Nanobody variants against a Komagataeibacter MBG domain-containing protein

Target, possibly a single domain of the protein: MTITAQNYILYRTTALTYQPASYTGIDGKTVTPAAVTTQAVGYVVGTQMLFSLTGITVPAGFAYALDADGKYPVGSIYTPPAAS

Starting nanobody (VHH): EVQLVESGGGVVQPGGSLRLSCAASGFTFSESNMYWYRQAAGIERELIASITSNGTTEYVDSVKGRFTISRDNSENTMYLQMNSLRAEDTGLYYCAAFLLGRGETARPYWGQGTLVTVSS

Here is the predicted structure of the unmutated complex.
């Protein structure tokens, strides 16, 4: 059995949002704009050649998946298979 | 700023040994998975060894049993002990970390490489 690197994707399991700054309105009350989603759940943030996922450290809010055929470039949306 | 600096390369005879070092700064080394790659002339970089933050190691078959990757988190340094060197091991050796960068994309960060030449 030959051990070789394969393509893996790192994708978001929690969305990345931007919170616009609050400001004071004319009536003297604080206004807080709604957060803006910049990377949705499933957004592929990177690709990497790896031997396996054994023991790999995964950043919070992300997951890895095998993408041996290179179907999911950075910026695409990956939807993992549903857990049974 | 992320910096990776390789050292320890040189000219050795077949069957010889070298120990490469990778000094890391600008990120949390102890929480990062680390990698050695090599590149022979005219060939794409090849992942040859990996070590996770908790010390799990993997190797490409061509170096397994001859190369040993290790890390010293107190010194922010990764090592590659290369034994029983062969002419086919000649190339530029890079250490790498795969990190979230500016713009919230993940990418490899590379050192400058250290040259290993195995020749009689």
């Amino acid at each position: 059995m030959t051990i070789t690197a394969q393509n893996y994707i790192l994708y978001r399991t929690t969305a990345l949002t931007y919170q616009p700054a609050s400001y004071t309105g004319i009536d003297g009350k604080t206004v807080t704009p709604a957060a803006v989603t910049t990377q949705a759940v499933g957004y592929v943030v990177g690709t990497q050649m790896l031997f396996s996922l054994t023991g790999i450290t995964v950043p919070a809010g992300f997951a890895y998946a095998l993408d041996a055929d290179g179907k999911y470039p950075v910026g695409s949306i990956y939807t993992p298979p549903a857990a049974s | 700023e992320v910096q990776l600096v390789e050292s320890g390369g040189g000219v050795v005879q077949p069957g010889g040994s070298l120990r490469l070092s990778c000094a890391a700064s600008g990120f949390t080394f102890s929480e990062s998975n680390m990698y050695w790659y090599r590149q022979a002339a005219g060939i794409e970089r090849e992942l040859i060894a990996s070590i996770t933050s908790n010390g799990t190691t993997e190797y490409v078959d061509s170096v397994k049993g001859r190369f040993t990757i290790s890390r010293d988190n107190s010194e922010n340094t990764m090592y590659l002990q290369m034994n029983s060197l062969r002419a086919e091991d000649t190339g530029l050796y890079y250490c790498a970390a795969f990190l979230l960068g500016r713009g919230e994309t993940a990418r490899p960060y590379w050192g400058q490489g250290t040259l290993v030449t195995v020749s009689s």

The site combined target strand residues, notably V45 to L50, with the loop from F51 to T57 and the N-terminus. In the binder's CDR3, F98, L100, E104 and A106 lay against the strands, as did Y35 of CDR1. Binder N33, T52, S53 and E58 met the loop, while framework residues L47, V60 and D61 covered the area around target F51 and the N-terminus. Numbering is sequential along each chain and follows no antibody scheme.

All structures and outcomes described here were computed, and none was verified by measurement. Each step mutated the baseline, meaning the best binder up to that point.

Step 1. Y35W+F98P changed two aromatic residues: Y35 had hydrogen-bonded to target Q48 and rested on L50, while F98 had covered target G46, T47 and Q48. The pair was inferior by the score and was dropped. The binder could not be placed reliably, so no new contacts could be read. Tryptophan's bulk or proline's backbone constraint may have been responsible.

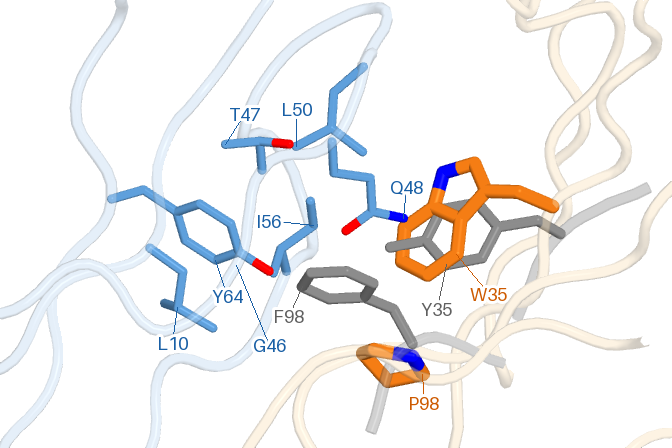
Y35W+F98P near target G46, T47, Q48 and L50, with old side chains gray, new ones orange and target residues blue. These views use one predicted model apiece and draw its polar contacts as dashes; the text goes by what most predictions agree on, which may be fewer bonds.

Step 2. T105I replaced a CDR3 threonine that only grazed target V45 and V74. The variant was predicted to bind more tightly and became the baseline. Isoleucine packed against both valines, probably because a larger, fully nonpolar side chain suited this hydrophobic patch.

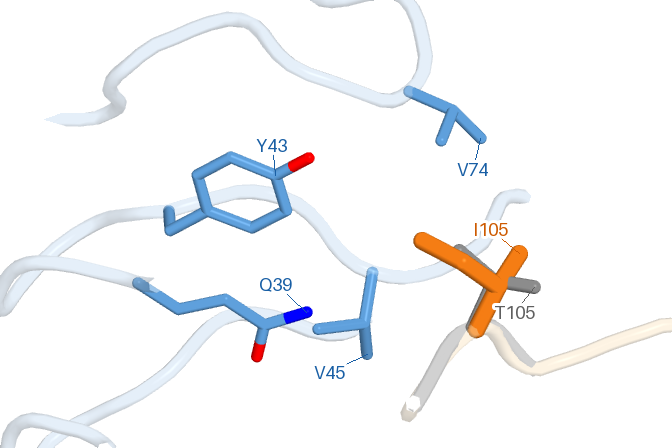
T105I beside target Y43, V45 and V74.

Step 3. Y35G+A106L removed the ring that met target Q48 and L50 and enlarged an alanine that touched target V45 and shared a backbone hydrogen bond with it. Computed binding was about level, and the baseline stayed. G35 made no lasting contact, and binder F98 lost target G46 and T47. L106 kept the V45 contacts and added target L10 and G46. A gain may have offset a loss, but neither mutation was tested alone.

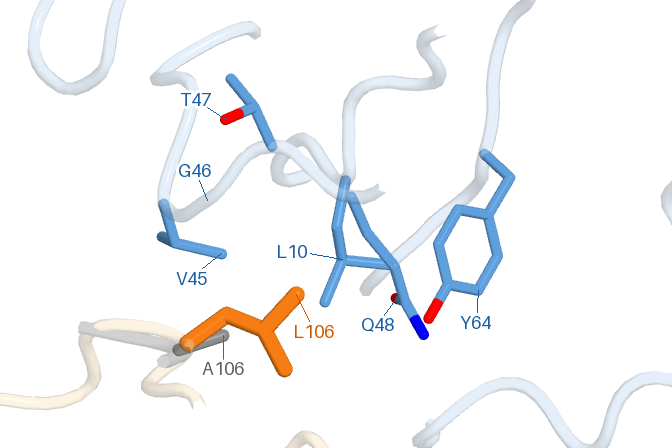
A106L with target L10, V45 and G46.

Step 4. E104G removed a CDR3 side chain that lay against target L16, at a position whose backbone bonded to target Q39. The score was essentially unchanged, and E104 was retained. Glycine preserved the hydrogen bond and gave up the L16 contact, suggesting that the side chain contributed little.

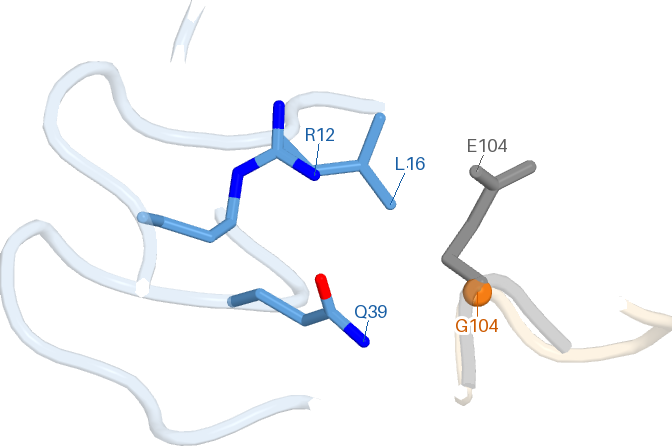
E104G near target R12, L16 and Q39.

Step 5. Y35L put a branched aliphatic residue in place of the tyrosine that engaged target Q48 and L50. Computed binding went down sharply, and the mutation was discarded. Leucine only brushed target Q48, M49 and L50, and binder N33 lost its hold on target T57. Leucine probably lacked the ring's reach and flat face. Glycine had been tolerated here in step 3, but in the company of A106L, which may have compensated.

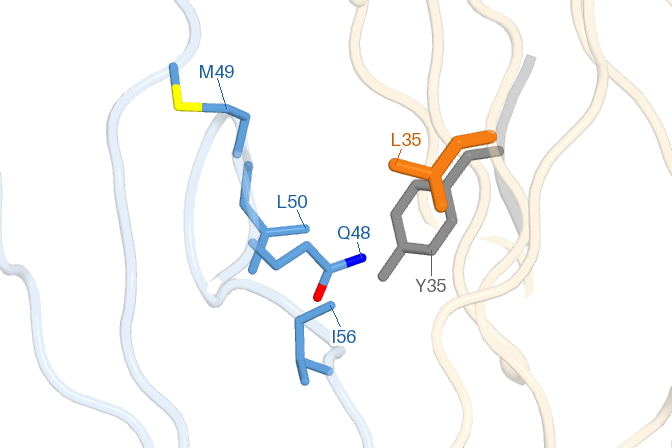
Y35L with target Q48, M49 and L50.

Step 6. T56H altered a CDR2 threonine that rested on target T54. It made no appreciable difference to the score and was not adopted. Histidine touched the same residue, so its ring apparently found room without gaining a new partner.

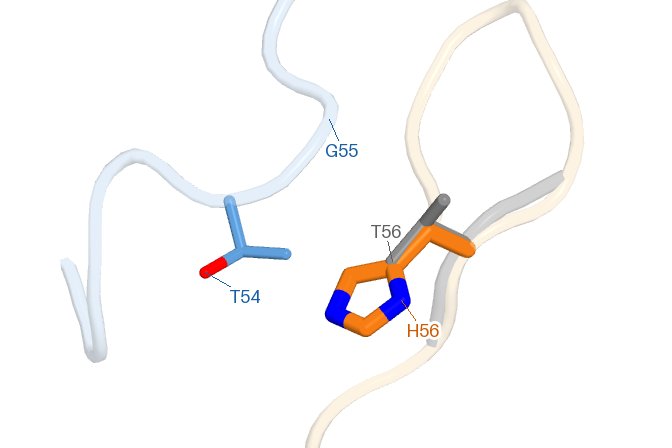
T56H beside target T54 and G55.

Step 7. P108L replaced a CDR3 proline that had no persistent contact with the target. The mutation was predicted to stabilize the complex and joined T105I in the baseline. Leucine made no persistent contact either, and binder N33 stopped packing against target T57, so the contacts did not explain the gain. Releasing proline's constraint may have helped CDR3 settle.

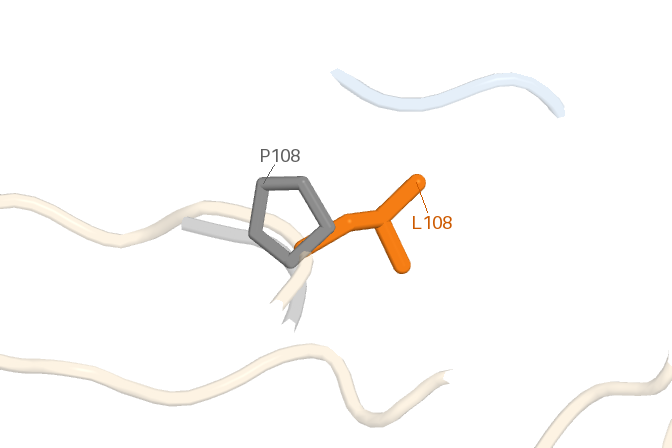
P108L, with no target residue near enough to be drawn.

Step 8. N54Y+E104Q changed a CDR2 asparagine that skimmed target G55 and the glutamate that met target L16 and Q39. The pair scored on a par with the baseline and was set aside. Y54 only grazed target G55 and T57, Q104 reproduced the glutamate's contacts, and binder F98 picked up target L10 and Y64. Neither a ring at 54 nor the charge at 104 appeared to matter much.

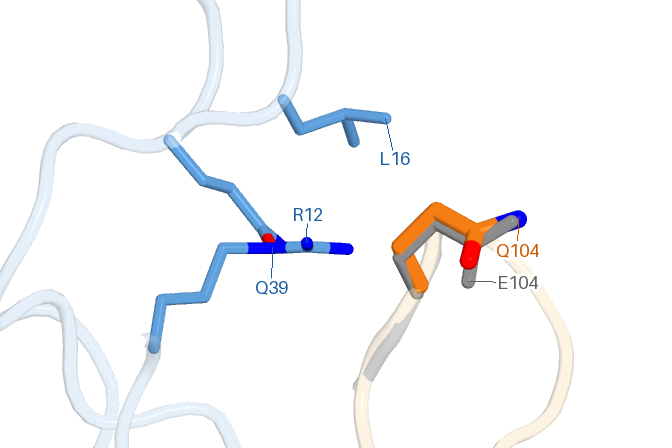
E104Q with target R12, L16 and Q39.

Step 9. I105V trimmed one carbon from the isoleucine, which in this baseline packed against target V74. The variant was predicted to bind more weakly, so I105 stayed. Valine scarcely reached target V45 and V74, like the similarly sized threonine before it. This suggested that the patch required length as well as hydrophobicity.

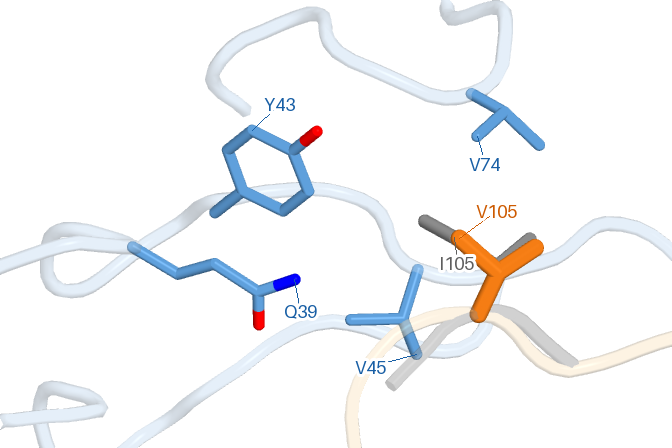
I105V beside target V45 and V74.

Step 10. T52Y enlarged a CDR2 threonine that hydrogen-bonded to the backbone of target G55 and lay against G55 and I56. Computed binding held roughly steady, and the baseline was kept. Tyrosine maintained the packing and bonded to the backbone of target S52 instead. Binder N33 gained contacts with target T57, while binder T56 lost target T54. The loop seemed to accept an alternative arrangement of similar value.

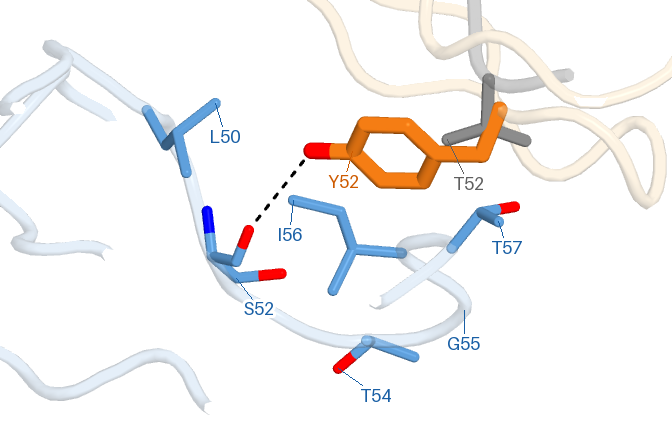
T52Y among target S52, G55, I56 and T57.

Step 11. N33F substituted a large nonpolar ring for a CDR1 asparagine that had initially bonded to target T57 but in this baseline only brushed I56. It was predicted to destabilize the complex severely and was rejected. No dependable bound structure emerged, leaving the cause uncertain. Phenylalanine may have been too bulky for the space beside the target loop, and it could not offer a side-chain hydrogen bond.

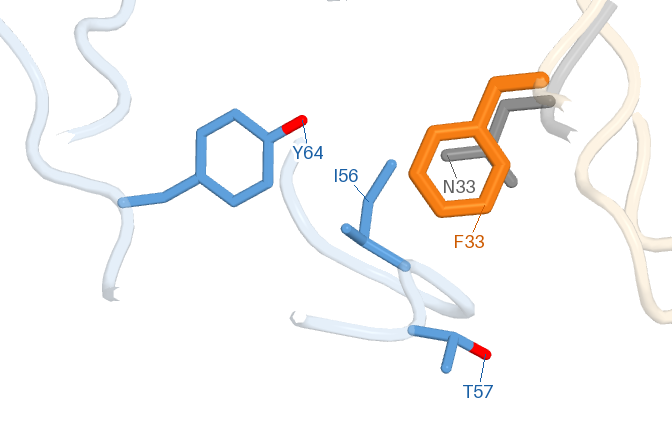
N33F near target I56, T57 and Y64.

Step 12. T52A+I105T shortened the threonine that engaged target G55 and I56 and restored the starting residue in place of the isoleucine on target V74. Computed binding went down, and neither mutation was kept. A52 still touched G55 but lost the hydrogen bond and I56, while T105 made only glancing contact with target V45 and V74. Given step 2, the reversion could have accounted for the decline, so the cost of T52A remained unknown.

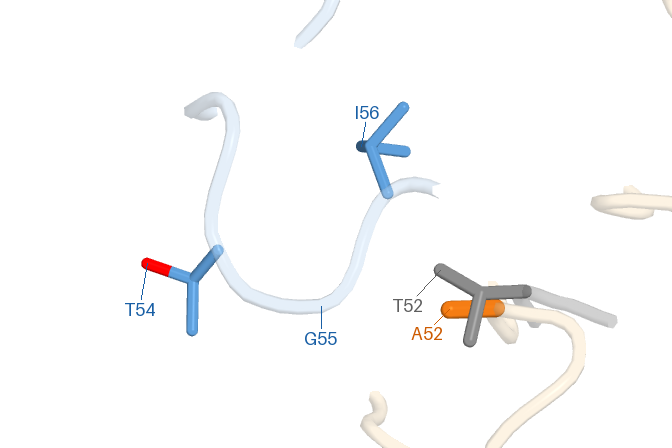
T52A with target T54, G55 and I56.

Step 13. F98I exchanged the CDR3 ring lying across target G46, T47 and Q48 for a branched side chain. The variant was far inferior by the score and was dropped. Isoleucine retained only Q48, although binder I105 regained target V45. Glycine leaves a strand's backbone exposed, and a flat ring probably covered the surface at G46 better than isoleucine could.

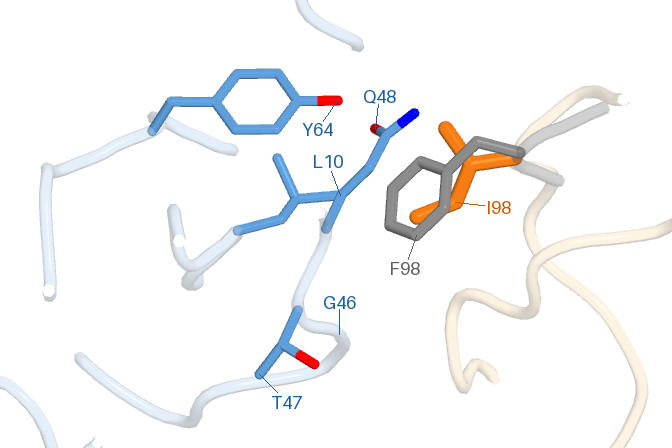
F98I beside target G46, T47 and Q48.

Step 14. E58D shortened a CDR2 glutamate that leaned on target F51 and hydrogen-bonded to target S52. Predicted binding was much the same, and E58 remained. Aspartate kept the F51 contact without the hydrogen bond, which was therefore probably worth little, as is common where water can substitute.

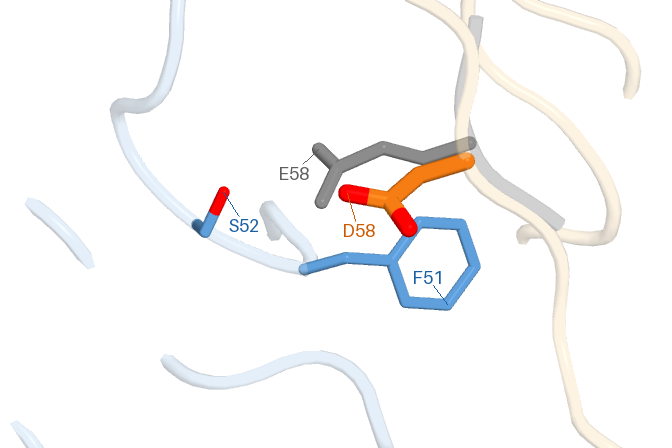
E58D with target F51 and S52.

Step 15. N54G removed the side chain that lightly touched target G55. The mutation was about neutral by the score and was not carried forward. Glycine had no sustained contact, and binder E104 lost target L16. Together with steps 4 and 8, this suggested that both side chains were peripheral.

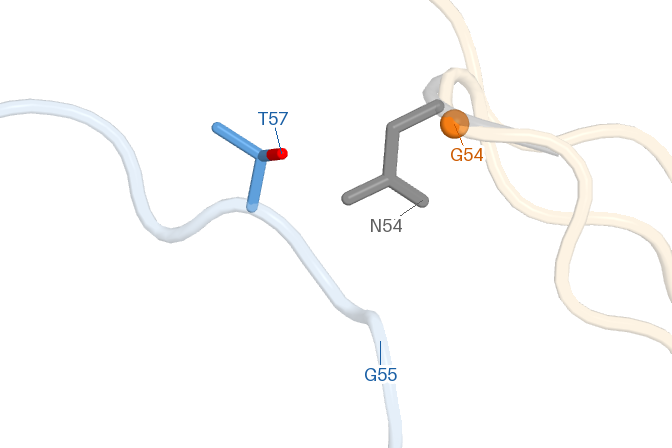
N54G near target G55 and T57.

Step 16. F98H placed a smaller, polar ring where phenylalanine had spanned target G46, T47 and Q48. The variant was predicted to bind much more weakly, and F98 stayed. Histidine packed against Q48 and hydrogen-bonded to it but lost G46 and T47, while binder I105 again reached target V45. Isoleucine had lost the same two contacts, so broad nonpolar coverage of the strand seemed to outweigh an added hydrogen bond.

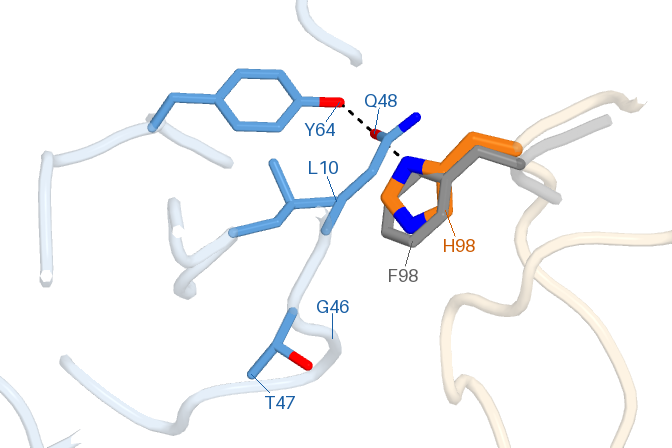
F98H with target G46, T47 and Q48.

Step 17. Y35F took the hydroxyl off the tyrosine that bonded to target Q48 and rested on L50. Computed binding hardly moved, and the baseline kept Y35. Phenylalanine packed against both residues, with added contacts from binder N33 to target I56 and T57 and from binder F98 to target L10. Set beside Y35L, this pointed to the ring as the useful part of tyrosine.

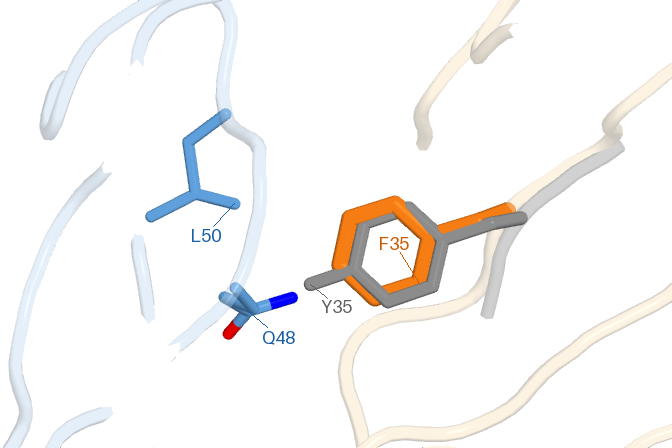
Y35F beside target Q48 and L50.

Step 18. G103D+I105L changed a CDR3 glycine that grazed target Q39 and the isoleucine that sat against target V74. The pair was superior by the score and became the baseline. D103 still only grazed Q39, whereas L105 packed against both V45 and V74, and binder N33 and S53 gained contacts with target T57. Leucine branches farther from the backbone and may have spanned the valines better, but the gain could not be assigned to either mutation alone.

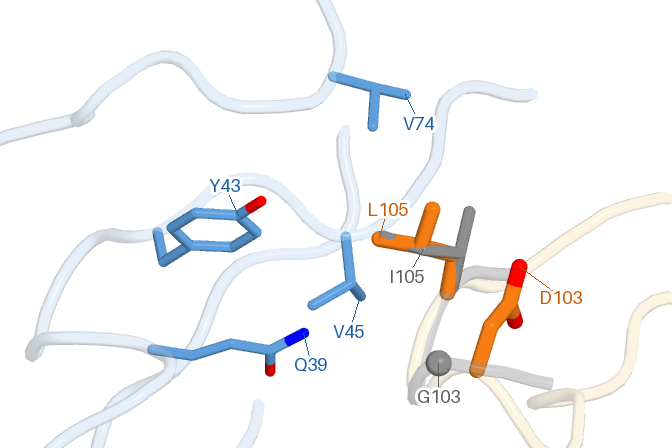
G103D+I105L with target Q39, Y43, V45 and V74.

The design from step 18 was the best overall and differed from the start by G103D+T105L+P108L. It was predicted to bind far more tightly than the starting nanobody, and its interface was modelled with confidence.

Final nanobody: EVQLVESGGGVVQPGGSLRLSCAASGFTFSESNMYWYRQAAGIERELIASITSNGTTEYVDSVKGRFTISRDNSENTMYLQMNSLRAEDTGLYYCAAFLLGRDELARLYWGQGTLVTVSS

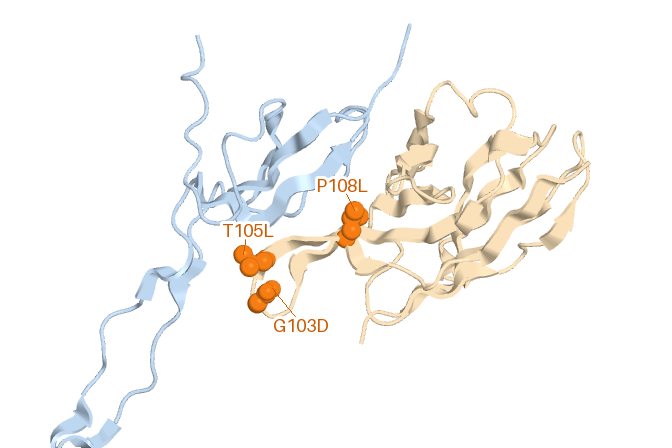
The whole final complex, with the target pale blue, the binder pale orange and the side chains of G103D+T105L+P108L as orange spheres.

The predictions favored a binder that laid two aromatic rings over the target strand from G46 to L50: phenylalanine at 98, and tyrosine or phenylalanine at 35. They also favored leucine or isoleucine at binder 105, long enough to reach the patch formed by target V45 and V74. Leucine was preferred to proline at binder 108 for reasons the contacts did not reveal, and D103 was supported only alongside L105.

Around this core, the best design used small polar residues at 33, 52 and 53 to hydrogen-bond to target G55 and T57, and the backbones of 104 and 106 to bond to target Q39 and V45. Its framework contacts with target F51 and the N-terminus, and that of L100 with target F62, were never probed. Binder positions 52, 54, 56, 58 and 104 accepted some substitutions without predicted benefit.

The choices to avoid in the binder, by these predictions, were isoleucine or histidine at 98, leucine at 35, phenylalanine at 33, and side chains as short as valine or threonine at 105. Losing a single side-chain hydrogen bond at 35 or 58 cost little computed binding, whereas shape and reach against the target's strands appeared to count for much more.